The target is the bacterial CRISPR-associated endonuclease Cas1.

Target sequence: MEKSIYIFSDGELRRKGNTLYFEGPAGRKYVPVENVRELLIFGEVTINKKLLDFCSQQEILLHFFNPDYALEN

Starting nanobody, numbered sequentially along the chain: QVQLQESGGGLVQPGGSLRLSCIASGRTLDNMLIGWFRQVPGKERTFVSGIIWGDGREYYVNSVKGRFTISRDRAKNTVYLQMNSLKPEDTAVYYCAAPIDVSDENYWGQGTQVTVSS

All structures and binding effects described here are computed predictions, and nothing has been measured.

What happens when the binder's leucine 33, in CDR1, is changed to isoleucine?

Result: The design ranks lower, so the starting sequence remains the incumbent, the best design so far. Leu33 packs against the target's Phe8, but with Ile33 no reliable binding pose emerges. Isoleucine is just as hydrophobic, so its branching next to the backbone may be what fits poorly.

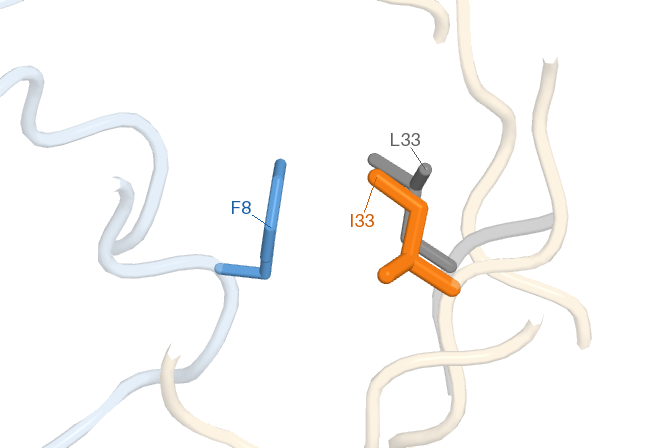
Leucine 33 to isoleucine beside target Phe8, with the old side chain gray, the new one orange and the target blue. Dashes in these pictures mark polar contacts in a single prediction; the text goes by what most predictions agree on, which may be fewer bonds.

What does swapping proline 99 to leucine do in the binder's CDR3?

Result: The modelled interface improves greatly, and this design becomes the incumbent. Pro99 lies against target Phe8, whereas Leu99 lies against target Tyr6. Elsewhere, binder Ile52 now packs on Phe8, binder Arg57 hydrogen-bonds to the Phe8 backbone, and binder Asn106 meets Tyr6. Replacing the rigid proline probably lets the nanobody settle differently around these aromatic rings.

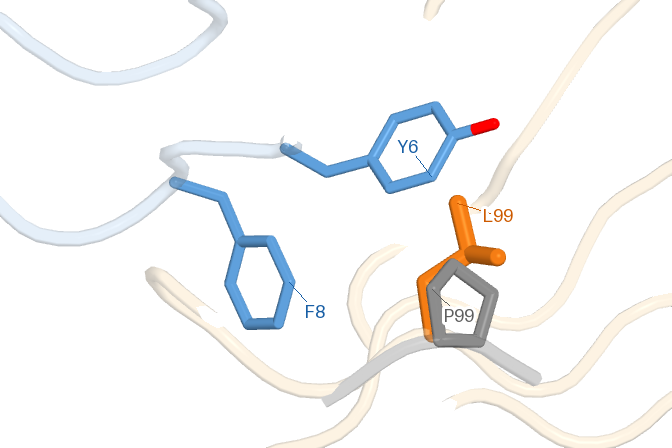
Proline 99 to leucine near target Tyr6 and Phe8, with the old binder laid onto the new pose.

Staying in CDR3, how does aspartate 101 to glycine fare?

Result: This swap is expected to reduce affinity sharply and is dropped. Asp101 hydrogen-bonds to the backbone of target Phe8 and Ser9 and to the Ser9 side chain, while glycine only grazes the target. Although binder Leu99 gains contact with Phe8, binder Arg57 loses its bond there, and packing on target Phe42 and Leu40 diminishes. The aspartate seems to anchor more than its own loop.

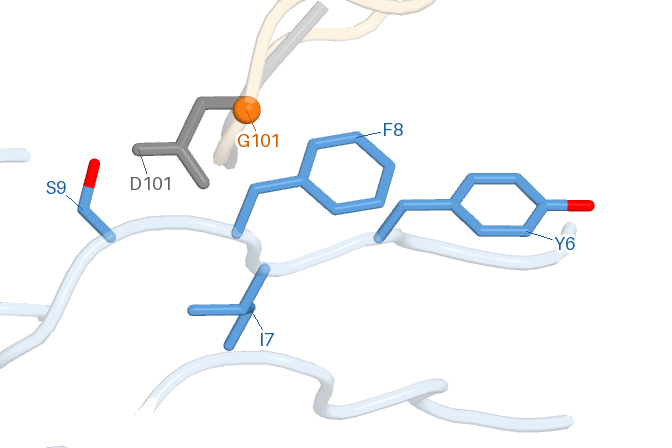
Aspartate 101 to glycine, with target Tyr6, Ile7, Phe8 and Ser9.

What about glycine 56 to alanine, in the binder's CDR2?

Result: The swap is predicted to be neutral, and the incumbent stands. Gly56 only brushes target Tyr69, and alanine makes no lasting contact. Binder Arg57 also stops packing on target Pro67, apparently at little cost.

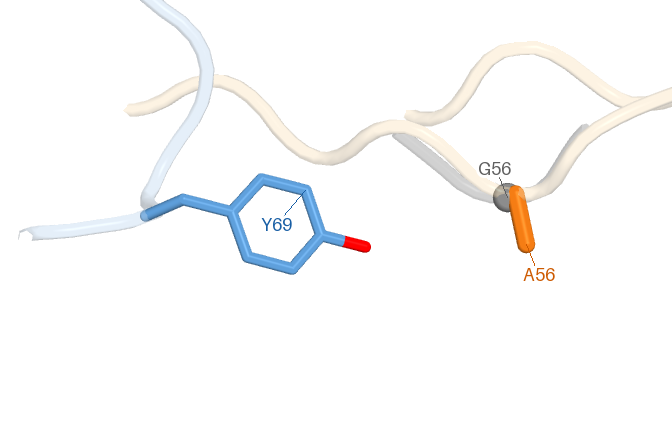
Glycine 56 to alanine near target Tyr69.

Nearby in CDR2, what follows from glutamate 58 to aspartate?

Result: The design ranks about level with the incumbent and is not kept. Both residues make a backbone-to-backbone hydrogen bond with target Asp68, which needs no particular side chain. The shorter acid puts its negative charge close to that of Asp68, and binder Arg57 leaves target Pro67, yet neither change registers in the outcome.

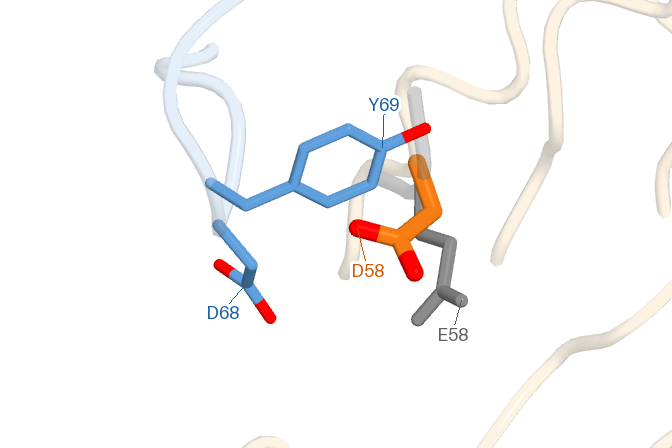
Glutamate 58 to aspartate beside target Asp68 and Tyr69.

Back in CDR1, how does the binder respond to leucine 33 to methionine?

Result: The design ranks higher and takes over as incumbent. Both side chains pack on target Phe8 and Phe42, so the contacts alone do not explain the gain. Methionine's flexible, unbranched chain may fit these rings more comfortably, which would also agree with isoleucine's poor showing.

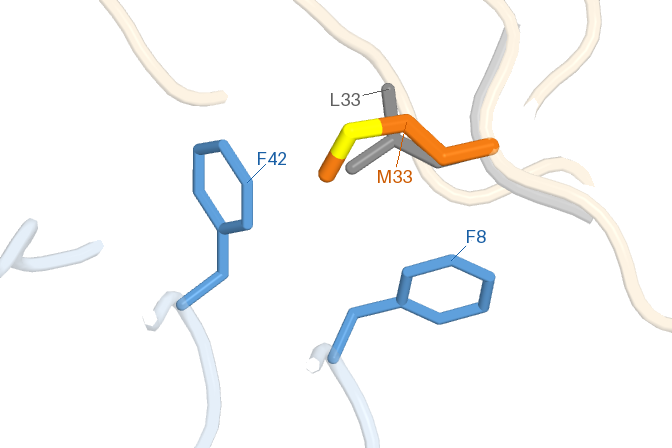
Leucine 33 to methionine, with target Phe8 and Phe42.

Suppose the binder takes tyrosine 59 to tryptophan in CDR2, plus leucine 99 to valine and serine 103 to tryptophan in CDR3. What then?

Result: The modelled interface deteriorates severely, and the set is discarded. Trp59 keeps the tyrosine's hydrogen bond to the backbone of target Phe42 and its packing on target Phe42, Phe65 and Pro67, but loses target Asn66. Val99 still meets target Tyr6, and Trp103 is as marginal a contact as the serine. These small differences hardly account for the loss, and this trial cannot single out a swap.

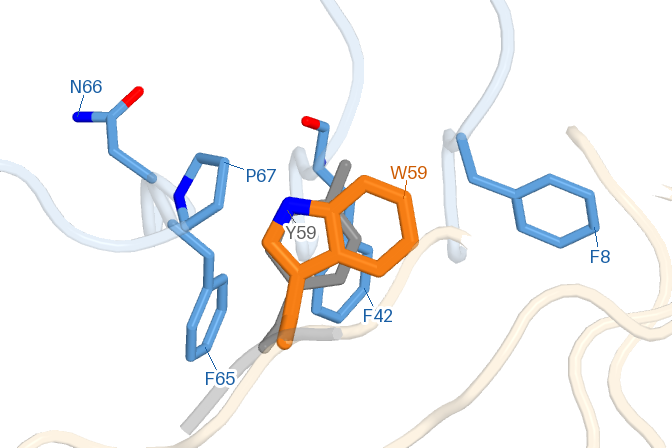
Tyrosine 59 to tryptophan among target Phe8, Phe42, Phe65, Asn66 and Pro67.

What does leucine 99 to valine do on its own?

Result: It is predicted to be deleterious, so Leu99 stays. Either residue packs on target Tyr6, but the shorter valine probably covers the ring less well. The loss is smaller than in the previous trial, suggesting that one or both tryptophans add to the damage there.

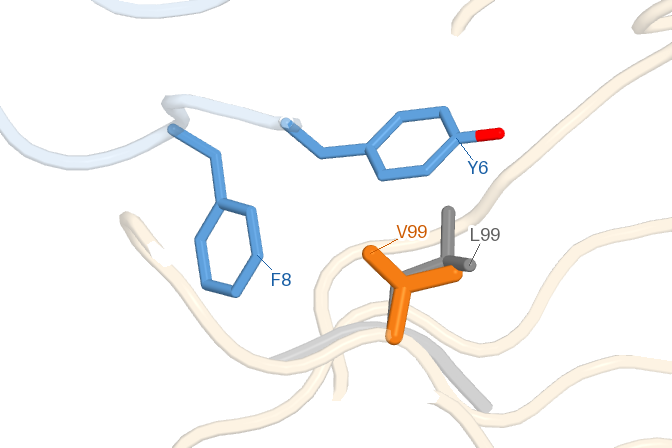
Leucine 99 to valine near target Tyr6 and Phe8.

How does the binder's glutamate 58 to threonine compare?

Result: Predicted affinity is essentially unchanged, and the incumbent holds. Threonine preserves the backbone pairing with target Asp68 and adds a hydrogen bond to that residue's backbone, while giving up glutamate's packing on target Ala70. As with aspartate, the main chain appears to do the important work.

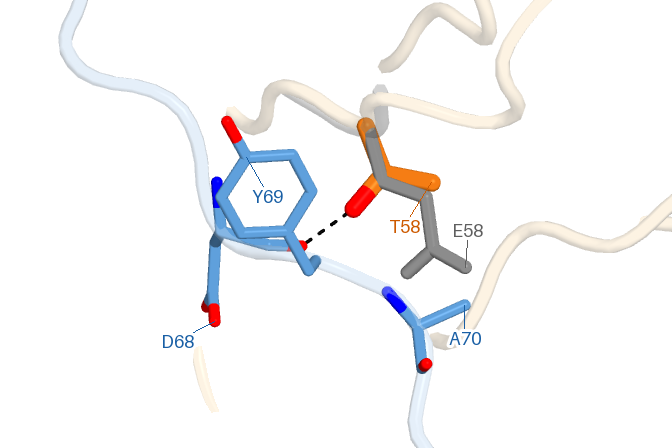
Glutamate 58 to threonine beside target Asp68, Tyr69 and Ala70.

What is the effect of asparagine 31 to aspartate in the binder's CDR1?

Result: The ranking hardly moves, and the swap is left behind. Both residues only skim target Phe8, so the added charge probably has little to interact with.

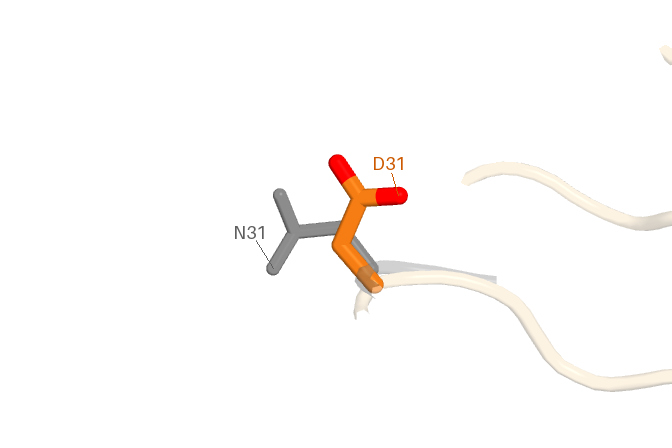
Asparagine 31 to aspartate, with no target residue close enough to be drawn.

What if aspartate 30 to asparagine and methionine 33 to arginine, both in CDR1, come with isoleucine 100 to serine in CDR3?

Result: The combination is expected to reduce affinity and is set aside. Binder positions 30 and 100 have little or no target contact either way. Arg33 keeps target Phe8 but loses target Phe42, and binder Arg57 and Tyr59 lose their hydrogen bonds to those residues' backbones. New contacts, including binder Arg45 with target Arg37 and binder Val61 with target Phe65, do not compensate. A charge beside the aromatic rings is a plausible cause, though no trial isolates it.

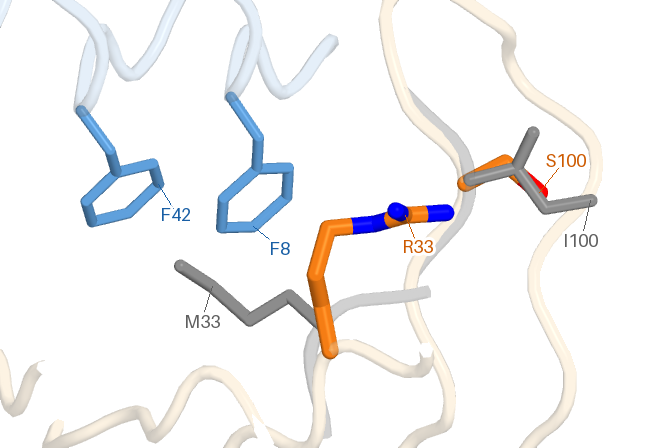
Methionine 33 to arginine and isoleucine 100 to serine, with target Phe8 and Phe42.

In CDR2, what comes of arginine 57 to leucine?

Result: The swap is predicted to be neutral, leaving the incumbent in place. Arginine's hydrogen bond to the backbone of target Phe8 disappears, and leucine makes only glancing contact with target Pro67 and Tyr69. That bond therefore looks dispensable, and its loss is unlikely to explain the earlier setbacks by itself.

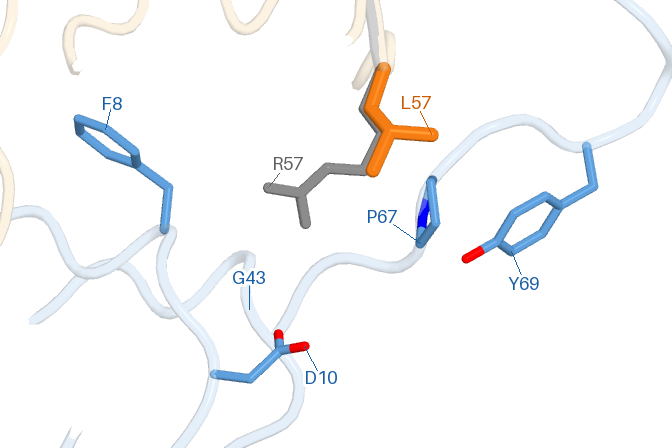
Arginine 57 to leucine, with target Phe8, Asp10, Pro67 and Tyr69.

How does the binder do with methionine 32 to tyrosine in CDR1, together with isoleucine 52 to valine and glutamate 58 to threonine in CDR2?

Result: Affinity is expected to be enhanced, and all three swaps enter the new incumbent. Tyr32, like the methionine, scarcely reaches target Phe8, and Val52 packs on that ring as isoleucine does. Thr58 keeps the backbone pairing with target Asp68 but not the contact with target Ala70. Since threonine alone is neutral, the gain probably involves the other swaps, but the contacts do not show how.

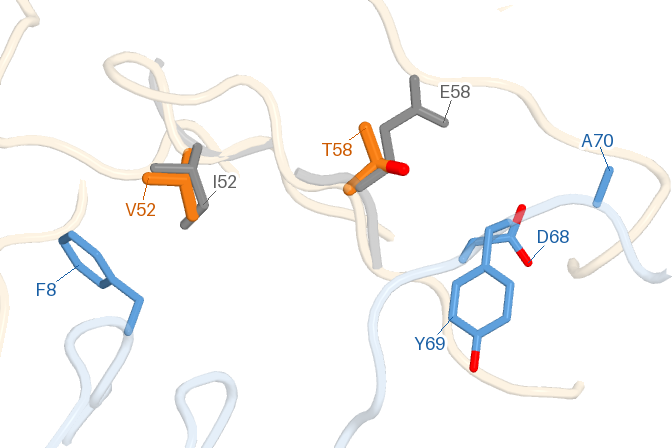
Glutamate 58 to threonine and isoleucine 52 to valine, with target Phe8, Asp68, Tyr69 and Ala70.

Where does tyrosine 59 to asparagine lead, when joined by aspartate 101 to phenylalanine and serine 103 to threonine?

Result: The design ranks far lower and is abandoned. No dependable pose is found, so there are no new contacts to inspect. The swaps remove both the binder's Tyr59 ring, which lies on the target patch around Phe42, and its Asp101 side chain, which bonds at target Phe8 and Ser9. Either loss could matter, while Ser103 has only slight contact to lose.

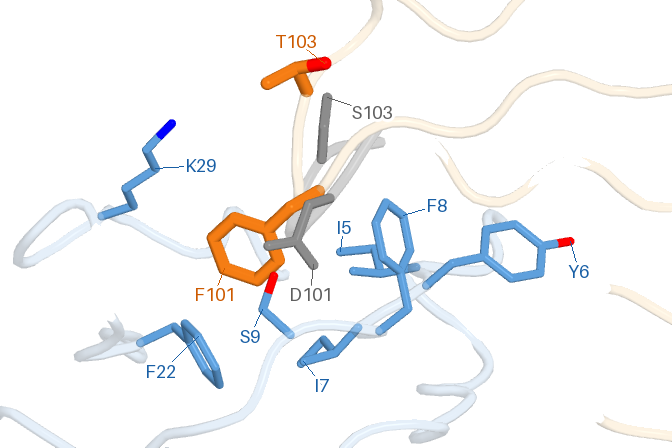
Aspartate 101 to phenylalanine and serine 103 to threonine, with target residues including Tyr6, Phe8, Ser9 and Phe22.

What does aspartate 104 to threonine change in CDR3?

Result: The modelled interface is about as good as before, and Asp104 is retained. The aspartate forms a salt bridge with target Lys3 and packs on it and on target Pro32. Threonine packs on Lys3 and target Ile5 instead. The salt bridge may be worth little, or the new packing may offset its loss.

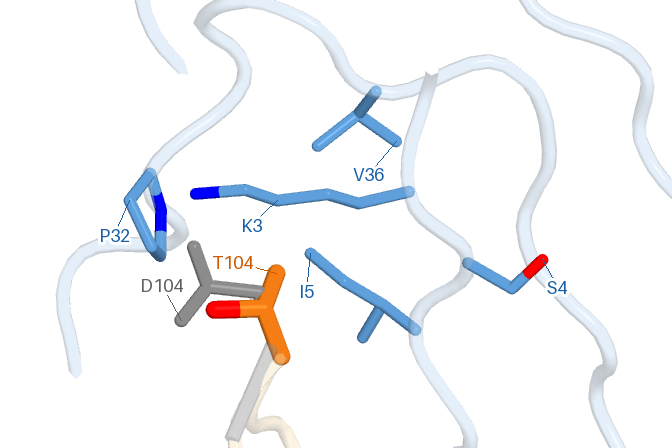
Aspartate 104 to threonine, with target Lys3, Ile5 and Pro32.

And how does the binder's aspartate 101 to arginine turn out?

Result: It is predicted to be strongly deleterious, and the incumbent stays. Arginine still packs on target Phe8 but makes none of aspartate's hydrogen bonds to Phe8 and target Ser9. Binder Arg57 and Asn106 also lose their contacts with Phe8 and target Tyr6, respectively. Taken with the glycine trial, this suggests the site needs a short hydrogen-bond acceptor.

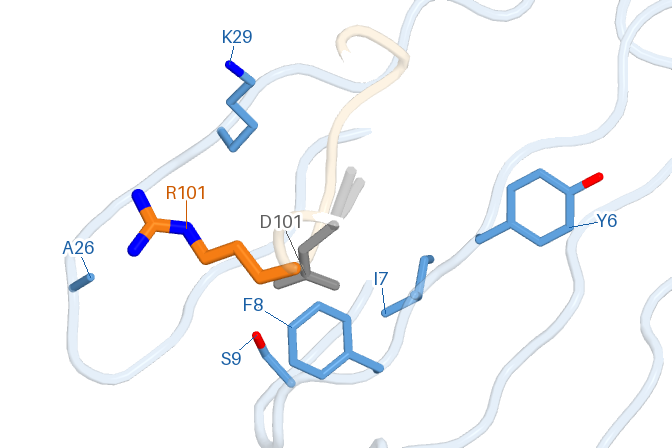
Aspartate 101 to arginine, with target residues including Tyr6, Phe8, Ser9 and Lys29.

The best design overall carries Tyr32, Met33, Val52, Thr58 and Leu99. It ranks far higher than the start, and its interface is predicted with confidence.

Final sequence: QVQLQESGGGLVQPGGSLRLSCIASGRTLDNYMIGWFRQVPGKERTFVSGIVWGDGRTYYVNSVKGRFTISRDRAKNTVYLQMNSLKPEDTAVYYCAALIDVSDENYWGQGTQVTVSS

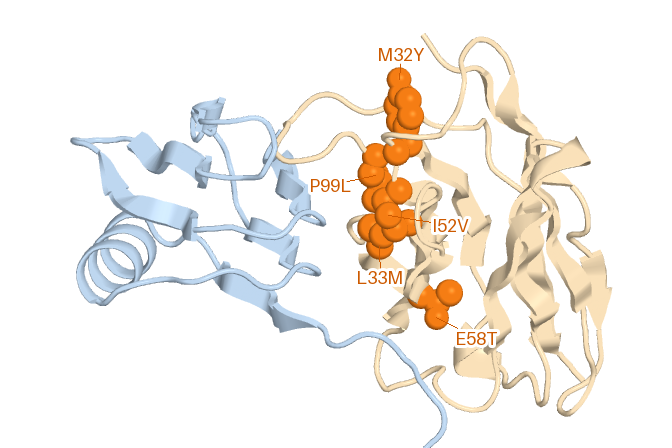
The whole final complex, with the target pale blue, the binder pale orange and the side chains that differ from the start as orange spheres.

For this target, the predictions favor hydrophobic cover for its aromatic residues. On the binder, that means leucine at 99 and framework Phe37 against target Tyr6, methionine at 33 against target Phe8 and Phe42, and an aliphatic residue at 52 against Phe8. Binder Phe47 and Tyr59 cover target Phe42 and Phe65, although neither is varied alone.

The key polar anchor appears to be binder Asp101, bonded to target Phe8 and Ser9. Backbone pairings, binder 102 with target Tyr6 and binder 58 with target Asp68, complete the fit. Binder positions 31, 56, 57, 58 and 104 tolerate the swaps tried. The predictions argue against glycine or arginine at 101, isoleucine at 33, and proline or valine at 99, and less certainly against arginine at 33 or replacing Tyr59.